# Antibody Fv designs against a DUF4314 domain-containing protein

The target is a DUF4314 domain-containing protein from Deltaproteobacteria bacterium.

Target sequence (residues written without a prefix): MIDVSLKGVRCRAAQEIPDIDGTIGAATEGTIAYELEGEGGQLVNVCWDDGTRSLVSSEEIVITDAVTWQ

Starting Fv (heavy chain H: and light chain L:, each numbered sequentially): VH: QVQLVQSGAEVKKPGSSVKVSCKASGYTSTRYIIHWVRQAPGQGLEWIGWIYVYRGATEYNEKFKGKATITADESTNTAYMELSSLRSEDTAVYYCARRSQRNFLDYWGQGTLVTVSS VL: DIQMTQSPSTLSASVGDRVTITCRSSQSLTFNGGNNFLEWYQQKPGKAPKLLIYKASNLQSGVPARFSGSGSGTEFTLTISSLQPDDFATYYCFQDAGSPYTFGQGTKVEVK

Here is the predicted structure of the unmutated complex.
């Protein structure tokens, strides 16, 4: 089984992500802080490189880090 | 311009339930998080849980699982917290607060006093 | 769980004093790239908390410059450089680095 923990994994926004204080631009880079299983699928908390954070769906990001392969 | 307005104070008997509302106004997006925090009389702040209004995803402090149920209605921009099986130790002011992208918990509701007495 | 311990629990001070409040966590609150998941809140009786400092050291808009925050890892401080009458209140640190999110027990700053 592949380790499904994504804490510390690098990612980027796959698309513009609307937020209450503006929009997270496509290709904005960040690091996953933690995962959460919510109604309607998995969500991730991303700490963007500018220090802001968002809770987004996994479809809204692309993993850019090397992950442990099993 | 962003405001969180909570429902009014409640007096409840032990064993009953209460549903506190938190209506957000001043924006149209549902992509925000509402946290619930309680403060018992003379005590500090205690985190209960949060809801991501857009998807309805929730996370709870384990202490409040089974006690609190957090929901939201996207169409009215309103979050709710229901407390069940009320006991006297549930007497507290309950706050909702919004997480913003740059300022954590930067908008707070006015608080809702829930009093549980026999 | 991440325990958050503030010291002192109560602080008596006079207008003009330099006030320092310490918050210690049982686990590091520093995340990738030096981001500290630590906030400071001020609360006056009968009022909701008000955000003062986010990410340990960033001053919230509208908060007087006499407030500052510092620290990383497991130890953080809130400093009021010259206490004013409006600053008599209770102060809380808050972490959202790990669930459950937790507040410190609070520090009451009161008139000496």
């Amino acid at each position: 089984m592949i380790d499904v923990s994504l804490k510390g994994v690098r990612c980027r926004a796959a698309q513009e992500i609307p937020d209450i204080d503006g929009t997270i631009g496509a290709a904005t880079e960040g690091t996953i802080a933690y995962e959460l299983e919510g109604e309607g699928g998995q969500l991730v908390n991303v700490c963007w490189d500018d220090g802001t954070r968002s809770l987004v769906s996994s479809e809204e990001i692309v993993i850019t880090d090397a992950v442990t392969w099993q | 311009q962003v405001q969180l307005v909570q429902s009014g104070a409640e007096v409840k008997k032990p064993g009953s339930s209460v549903k506190v509302s938190c209506k957000a106004s001043g924006y149209t997006s549902t992509r925000y998080i509402i946290h619930w925090v309680r403060q018992a009389p003379g005590q500090g702040l205690e985190w209960i849980g949060w809801i991501y209004v857009y998807r309805g995803a929730t996370e709870y402090n384990e202490k409040f699982k089974g006690k609190a149920t957090i929901t939201a209605d996207e169409s009215t921009n309103t979050a709710y917290m229901e407390l069940s099986s009320l006991r006297s130790e549930d007497t507290a002011v309950y706050y909702c607060a919004r997480r913003s992208q740059r300022n954590f918990l930067d908008y707070w509701g006015q608080g809702t006093l829930v009093t549980v007495s026999s | 769980d991440i325990q958050m311990t503030q010291s002192p629990s109560t602080l008596s001070a006079s207008v003009g004093d330099r006030v320092t409040i310490t918050c210690r966590s049982s686990q590091s609150l520093t995340f990738n790239g030096g981001n500290n998941f630590l906030e400071w809140y001020q609360q006056k009786p009968g009022k909701a908390p008000k955000l003062l400092i986010y990410k340990a050291s960033n001053l919230q808009s509208g908060v007087p410059a006499r407030f500052s925050g510092s620290g990383s890892g497991t130890e953080f401080t809130l400093t009021i450089s010259s206490l004013q009458p409006d600053d008599f209140a209770t102060y809380y640190c808050f972490q959202d680095a790990g669930s459950p999110y937790t507040f410190g027990q609070g520090t009451k700053v009161e008139v000496k």

All structures and binding effects described here come from computation, and none has been measured.

## Design 1: H:p.Arg102Lys

H:p.Arg102Lys is predicted to diminish binding relative to the starting Fv. In CDR-H3, H:Arg102 rests against target Thr52, whereas the lysine variant yields no reliable pose. Lysine keeps the charge but lacks the flat guanidinium group, so shape may matter here, although the uncertain model cannot confirm it. The starting Fv remains the running best.

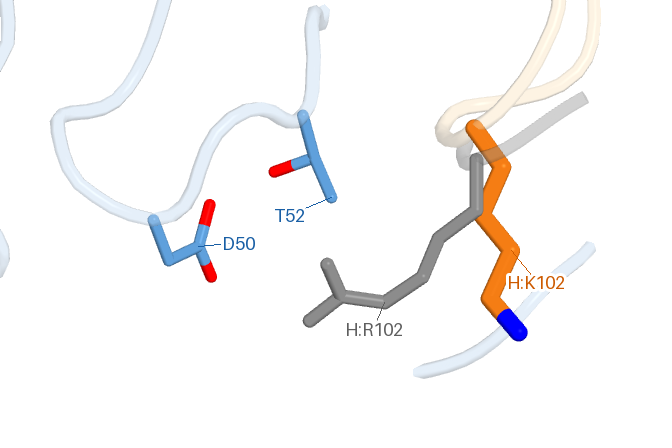
H:p.Arg102Lys near target Asp50 and Thr52, with the old side chain in gray, the new one in orange and target residues in blue. Here and below, any dashes link polar atoms that lie close in one sampled model; the text goes by what most predictions agree on, which may be fewer bonds.

## Design 2: H:p.Ser29Asp

With H:p.Ser29Asp, predicted binding is stronger. The CDR-H1 serine has no consistent target contact, and the aspartate only grazes Pro18. Elsewhere, H:Val2 gains contact with Ile20 and H:Tyr27 with Asp19. The benefit may therefore be indirect, arising from how CDR-H1 settles against this target loop. This design becomes the running best.

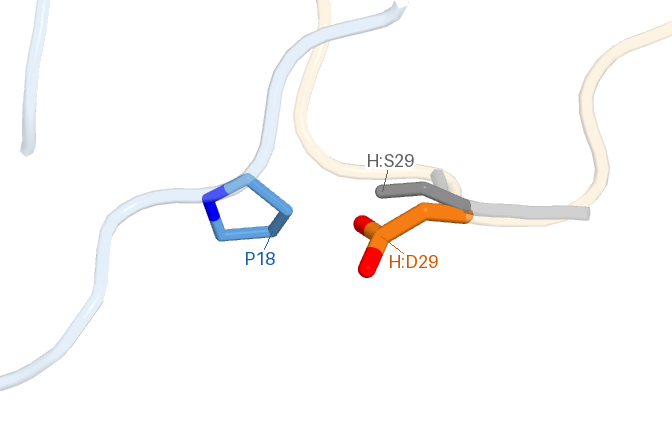
H:p.Ser29Asp beside target Pro18, with the old binder overlaid on the new pose.

## Design 3: H:p.Ser100Glu

H:p.Ser100Glu is predicted to destabilize the complex. The small CDR-H3 serine lightly touches Asp19 and Asp21, while glutamate brings a negative charge close to Asp21. The pose shifts: H:Val2 and H:Tyr27 lose their contacts with the acidic loop, although H:Arg31 gains one with Asp19, and H:Trp50 and H:Tyr52 reach Leu55. Charge repulsion is the likely cause, and serine stays.

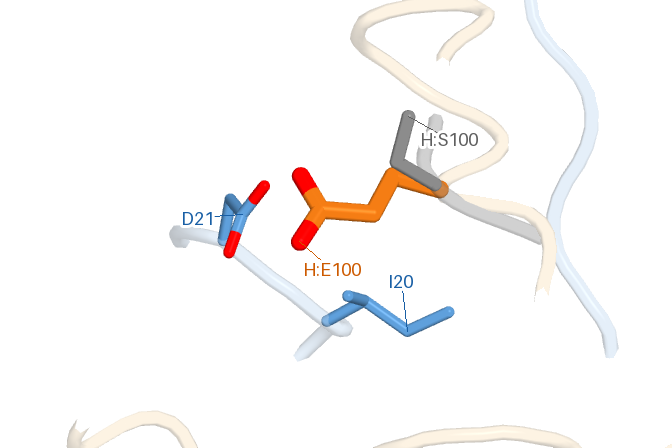
H:p.Ser100Glu near target Ile20 and Asp21, with the old binder overlaid on the new pose.

## Design 4: H:p.Tyr52His

Predicted binding is essentially unchanged by H:p.Tyr52His. The CDR-H2 tyrosine lies against Leu43 and hydrogen-bonds to Glu60; the smaller histidine sits against Leu55 instead. As the pose moves, H:Asp29, H:Arg31 and H:Tyr32 engage Ile20, while the H:Val2–Ile20, H:Tyr27–Asp19 and H:Ile33–Leu55 contacts disappear. These changes appear to balance, and the running best is unchanged.

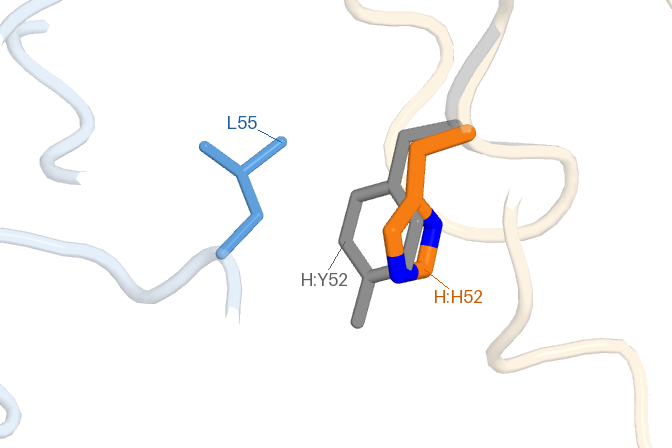
H:p.Tyr52His beside target Leu55, with the old binder overlaid on the new pose.

## Design 5: L:p.Ala97Gly

L:p.Ala97Gly brings neither a predicted gain nor a predicted loss. Alanine and glycine both just brush Tyr34 from CDR-L3, suggesting that the methyl group contributes little. Alanine is retained.

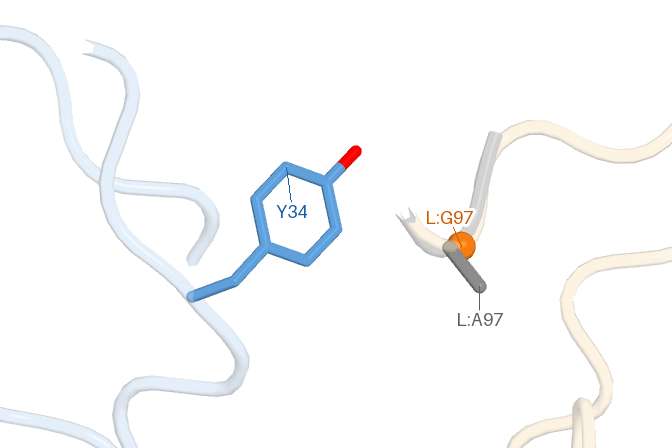
L:p.Ala97Gly beside target Tyr34.

## Design 6: L:p.Asn35Ser

A large predicted loss follows L:p.Asn35Ser. In CDR-L1, L:Asn35 sits against Cys47, and with serine the complex cannot be modelled with confidence. The longer amide side chain may fill space at the interface or support the loop's shape, but the contacts alone do not explain so large an effect. Asparagine stays.

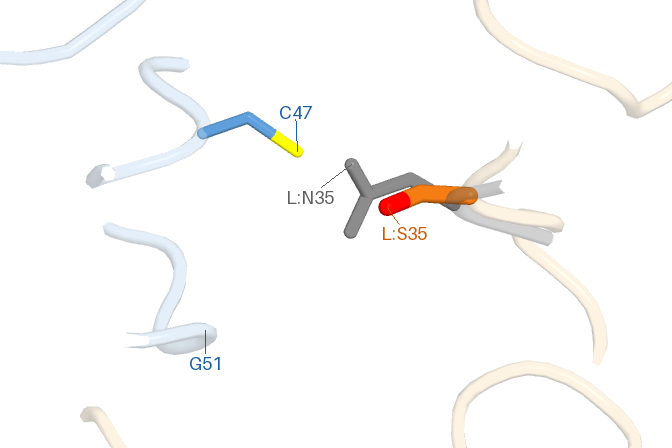
L:p.Asn35Ser near target Cys47 and Gly51.

## Design 7: H:p.Arg55Leu

H:p.Arg55Leu leaves predicted binding about the same. In the running best, this CDR-H2 arginine lies along Glu59 and forms a salt bridge with it; leucine makes only a glancing contact with Ser57. The salt bridge thus seems dispensable, as is common for ion pairs exposed to water. The substitution is not carried forward.

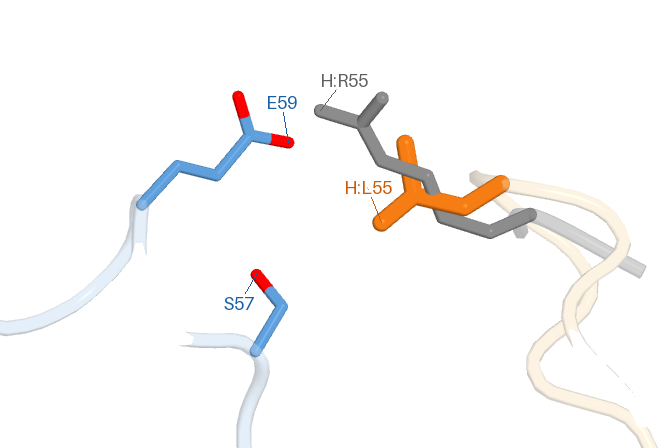
H:p.Arg55Leu near target Ser57 and Glu59.

## Design 8: L:p.Pro100Lys

L:p.Pro100Lys is predicted to boost binding. Neither residue makes a lasting target contact from this CDR-L3 position, yet the pose changes. H:Tyr32 meets Ile20, and H:Trp50 and H:Tyr52 meet Leu55, while the H:Val2–Ile20, H:Tyr27–Asp19 and H:Trp50–Leu43 contacts are lost. Removing proline's backbone constraint or adding positive charge toward an acidic target could be responsible; the contacts do not distinguish these explanations. The lysine joins H:Asp29 in the running best.

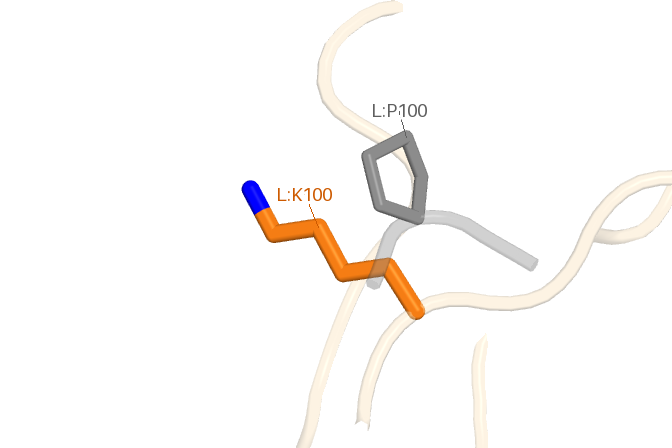
L:p.Pro100Lys with the old binder overlaid on the new pose and no target residue close enough to draw.

## Design 9: L:p.Ser99Phe

Predicted binding is weaker with L:p.Ser99Phe. The CDR-L3 serine rests against Tyr34, and phenylalanine keeps that contact while also reaching Ile2. Added hydrophobic contact does not account for a loss, so the bulky ring may carry another cost, such as crowding the loop. Serine is kept.

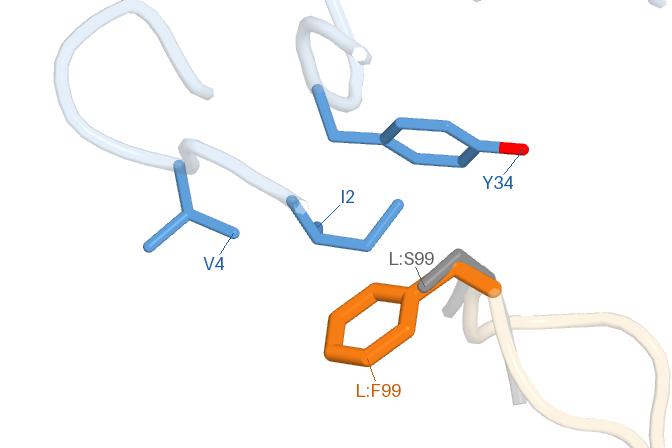
L:p.Ser99Phe near target Ile2, Val4 and Tyr34.

## Design 10: H:p.Thr58Val

H:p.Thr58Val has no appreciable predicted effect. It exchanges a hydroxyl for a methyl group at a CDR-H2 position where neither residue consistently touches the target, which fits the result. Threonine remains.

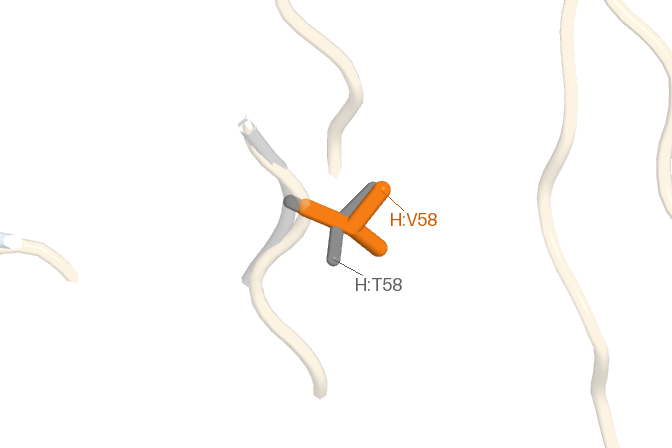
H:p.Thr58Val, with no target residue close enough to draw.

## Design 11: H:p.Arg55Trp

With H:p.Arg55Trp, predicted binding holds level. In the current pose, H:Arg55 lies against Leu43; tryptophan preserves this contact and extends to Ser57. The site evidently has room for a large ring, but size alone seems to bring no advantage. The running best stands.

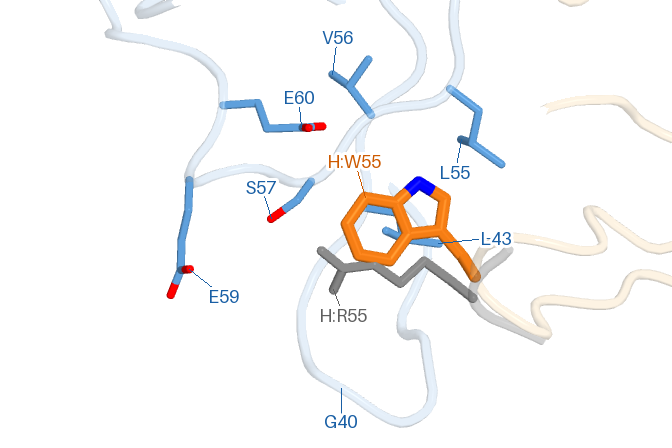
H:p.Arg55Trp among target residues including Leu43, Leu55 and Ser57.

## Design 12: H:p.Arg99Glu

The charge reversal H:p.Arg99Glu is predicted to be neutral. The CDR-H3 arginine sits near the like-charged target Arg53. Glutamate removes that pairing but only skims Ile20, forming no salt bridge, while L:Gly98 gains a backbone hydrogen bond to Arg53. The apparent repulsion may cost little, and arginine stays.

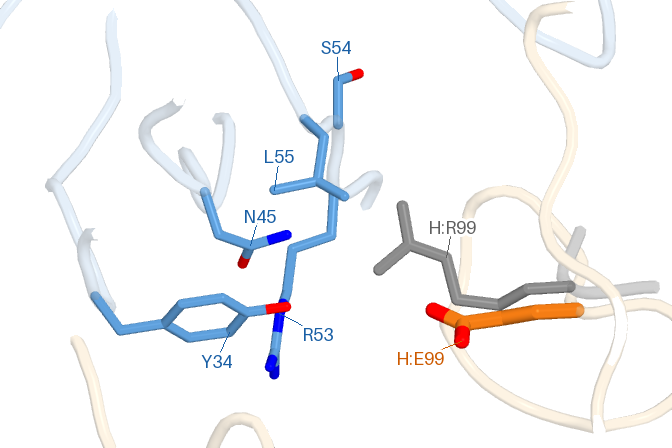
H:p.Arg99Glu near target residues including Tyr34, Arg53 and Leu55.

## Design 13: H:p.Tyr32Pro/H:p.Arg55Phe/L:p.Ser99Gly

Together, H:p.Tyr32Pro/H:p.Arg55Phe/L:p.Ser99Gly leave predicted binding about where it is. Proline gives up the CDR-H1 tyrosine's contact with Ile20, phenylalanine keeps Leu43 and adds Ser57, and glycine trades serine's firmer contact with Tyr34 for faint ones with Tyr34 and Leu36. Elsewhere, H:Ser100 meets Ile20 and L:Phe31 reaches Gly8 and Ile32, but L:Asp96 loses its backbone hydrogen bond to Arg53. Opposing effects could be hidden in this combination, which is not adopted.

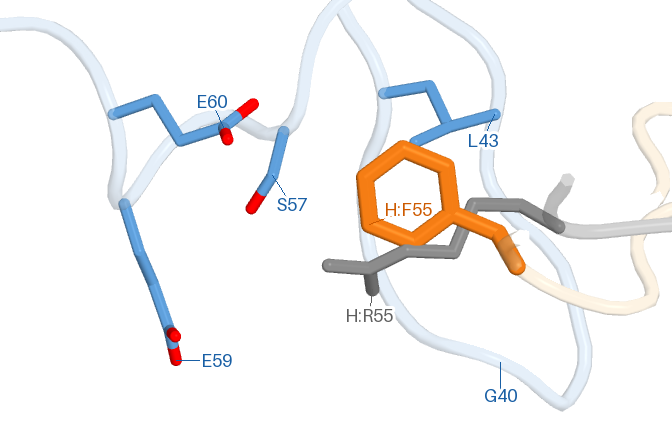
The H:p.Arg55Phe substitution near target residues including Leu43, Ser57 and Glu59.

## Design 14: H:p.Gln101Thr/H:p.Arg102Ser/L:p.Phe31Met

The combination H:p.Gln101Thr/H:p.Arg102Ser/L:p.Phe31Met gives a predicted loss. In CDR-H3, threonine retains glutamine's backbone hydrogen bonds with Asp21 and Arg53 and adds a bond to Asp21, but loses the hydrogen bond to Asp19 and the contact with Thr52. Serine at H:102 grazes Asp21, where arginine grazes Asp50 and Thr52.

In CDR-L1, phenylalanine spans Lys7, Thr31, Ala33 and Cys47, whereas methionine reaches only Ala33. The H:Arg98–Ile20 contact and the L:Asn32–Thr31 hydrogen bond also disappear. Losing the broad aromatic surface is a plausible contributor, but no single substitution can be blamed, and all are discarded.

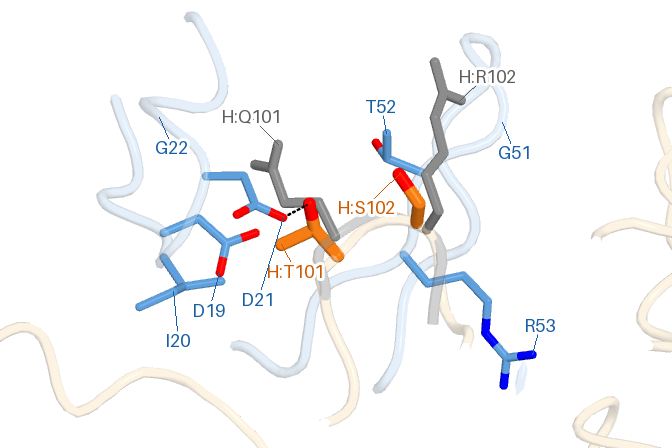
H:p.Gln101Thr and H:p.Arg102Ser near target residues including Asp19, Asp21, Thr52 and Arg53.

## Design 15: L:p.Lys55Arg

L:p.Lys55Arg makes little difference to predicted binding. Both CDR-L2 side chains hydrogen-bond to the backbone of Gly51. Arginine also leans against that residue, and L:Phe31 gains contact with Ile32. Either basic donor seems adequate, so lysine stays.

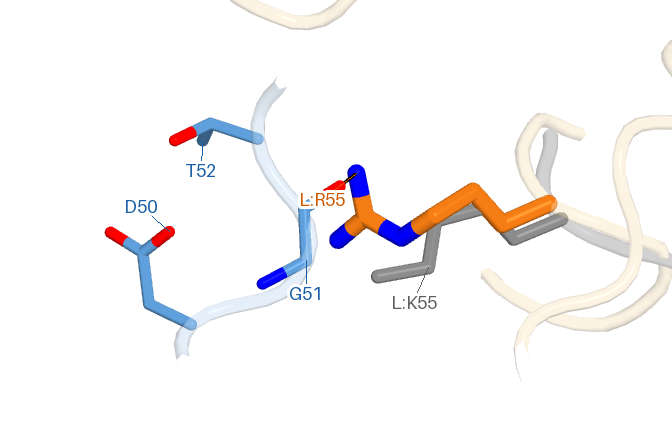
L:p.Lys55Arg near target Asp50, Gly51 and Thr52.

## Design 16: H:p.Arg55Phe

On its own, H:p.Arg55Phe is predicted to stabilize the complex. Arginine contacts Leu43, while phenylalanine covers Leu43, Val56 and Ser57; H:Gln101 also gains contact with Ile20. Since leucine and tryptophan give no predicted gain here, the benefit probably reflects the fit of the phenyl ring more than hydrophobicity in general. It also suggests that the accompanying substitutions in design 13 offset this advantage. Phenylalanine enters the running best.

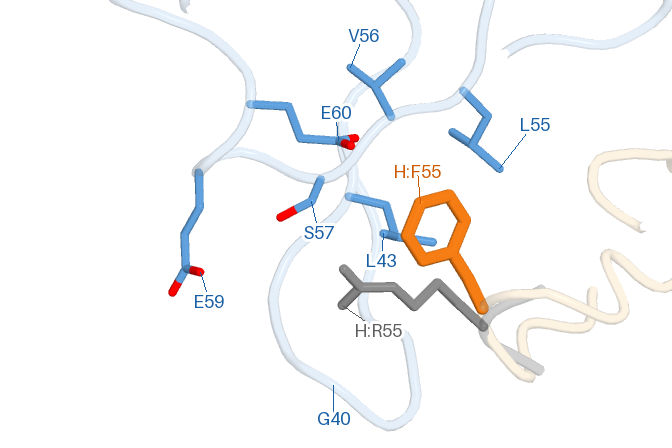
H:p.Arg55Phe among target residues including Leu43, Val56 and Ser57.

## Design 17: H:p.Arg31Leu

H:p.Arg31Leu is predicted to diminish binding. The CDR-H1 arginine lies along Pro18 and Asp19, hydrogen-bonds to the Pro18 backbone and forms a salt bridge with Glu60. Leucine can supply neither polar interaction and only brushes Pro18, Asp19 and Ile20. Arginine's reach and charge appear to suit this site, and it is retained.

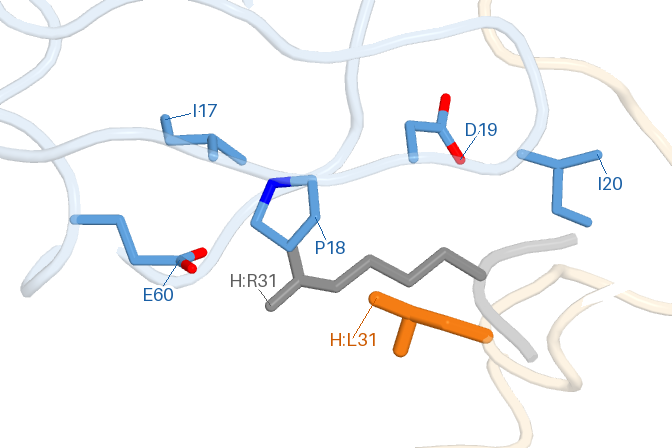
H:p.Arg31Leu near target residues including Pro18, Asp19, Ile20 and Glu60.

## Design 18: H:p.Tyr52His/L:p.Asp96Ser/L:p.Tyr101Gly

A predicted gain comes with H:p.Tyr52His/L:p.Asp96Ser/L:p.Tyr101Gly. Histidine stays against Leu55 but lacks tyrosine's hydrogen bond to its backbone. In CDR-L3, serine keeps aspartate's backbone hydrogen bond to Arg53 without the salt bridge, and glycine drops tyrosine's marginal contact with Tyr34. Elsewhere, H:Phe55 reaches Leu55 and H:Gln101 hydrogen-bonds to Asp19, while the H:Ile33–Leu55 and H:Gln101–Ile20 contacts are lost.

Smaller side chains may let neighboring residues settle better, but the contacts offer no clear explanation. H:p.Tyr52His alone is neutral in design 4, on a different background, so credit belongs to the combination. All three substitutions are carried forward.

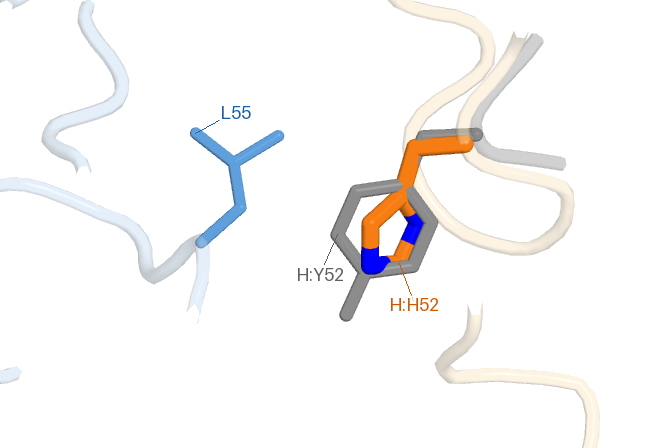
The H:p.Tyr52His substitution beside target Leu55.

## The final design

Design 18 is the best overall, with much stronger predicted binding than the starting Fv and a confidently modelled interface. It carries H:p.Ser29Asp/H:p.Tyr52His/H:p.Arg55Phe/L:p.Asp96Ser/L:p.Pro100Lys/L:p.Tyr101Gly.

Final sequence: VH: QVQLVQSGAEVKKPGSSVKVSCKASGYTDTRYIIHWVRQAPGQGLEWIGWIHVYFGATEYNEKFKGKATITADESTNTAYMELSSLRSEDTAVYYCARRSQRNFLDYWGQGTLVTVSS VL: DIQMTQSPSTLSASVGDRVTITCRSSQSLTFNGGNNFLEWYQQKPGKAPKLLIYKASNLQSGVPARFSGSGSGTEFTLTISSLQPDDFATYYCFQSAGSKGTFGQGTKVEVK

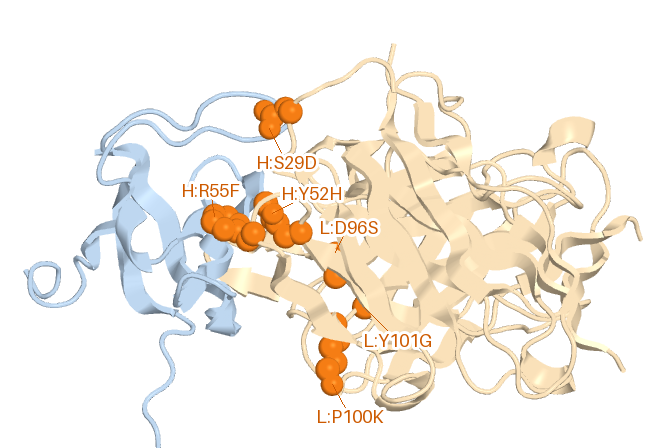
The whole final complex, with the target in pale blue, the binder in pale orange and side chains that differ from the start as orange spheres.

## What this target wants from a binder

At the target loop from Pro18 to Asp21, the predictions favor basic and hydrogen-bonding side chains, with aromatic cover for Ile20. H:Arg31 links the Pro18 backbone to Glu60, H:Arg98 pairs with Asp21, H:Gln101 bonds to Asp19 and Asp21, and H:Tyr27 and H:Tyr32 rest on Ile20.

On the hydrophobic surface around Leu36, Leu43 and Leu55, they favor rings that fit closely: H:Trp50, H:His52 and especially H:Phe55. On the light-chain side, L:Phe31 covers the patch around Thr31, Ala33 and Cys47, and L:Phe37 lies against Cys47 and Arg53. Target Arg53 is also held by backbone hydrogen bonds involving H:Gln101, L:Ser96 and L:Ala97, and its salt bridge appears dispensable. Either lysine or arginine at L:55 can bond to the Gly51 backbone. The predictions also favor keeping H:Asp29 and L:Lys100, whose benefits seem indirect.

They argue against glutamate at H:100 beside Asp21, leucine in place of H:Arg31, and a bulky ring at L:99. They also favor preserving L:Asn35 and H:Arg102, where even modest substitutions leave the pose uncertain and weaken predicted binding.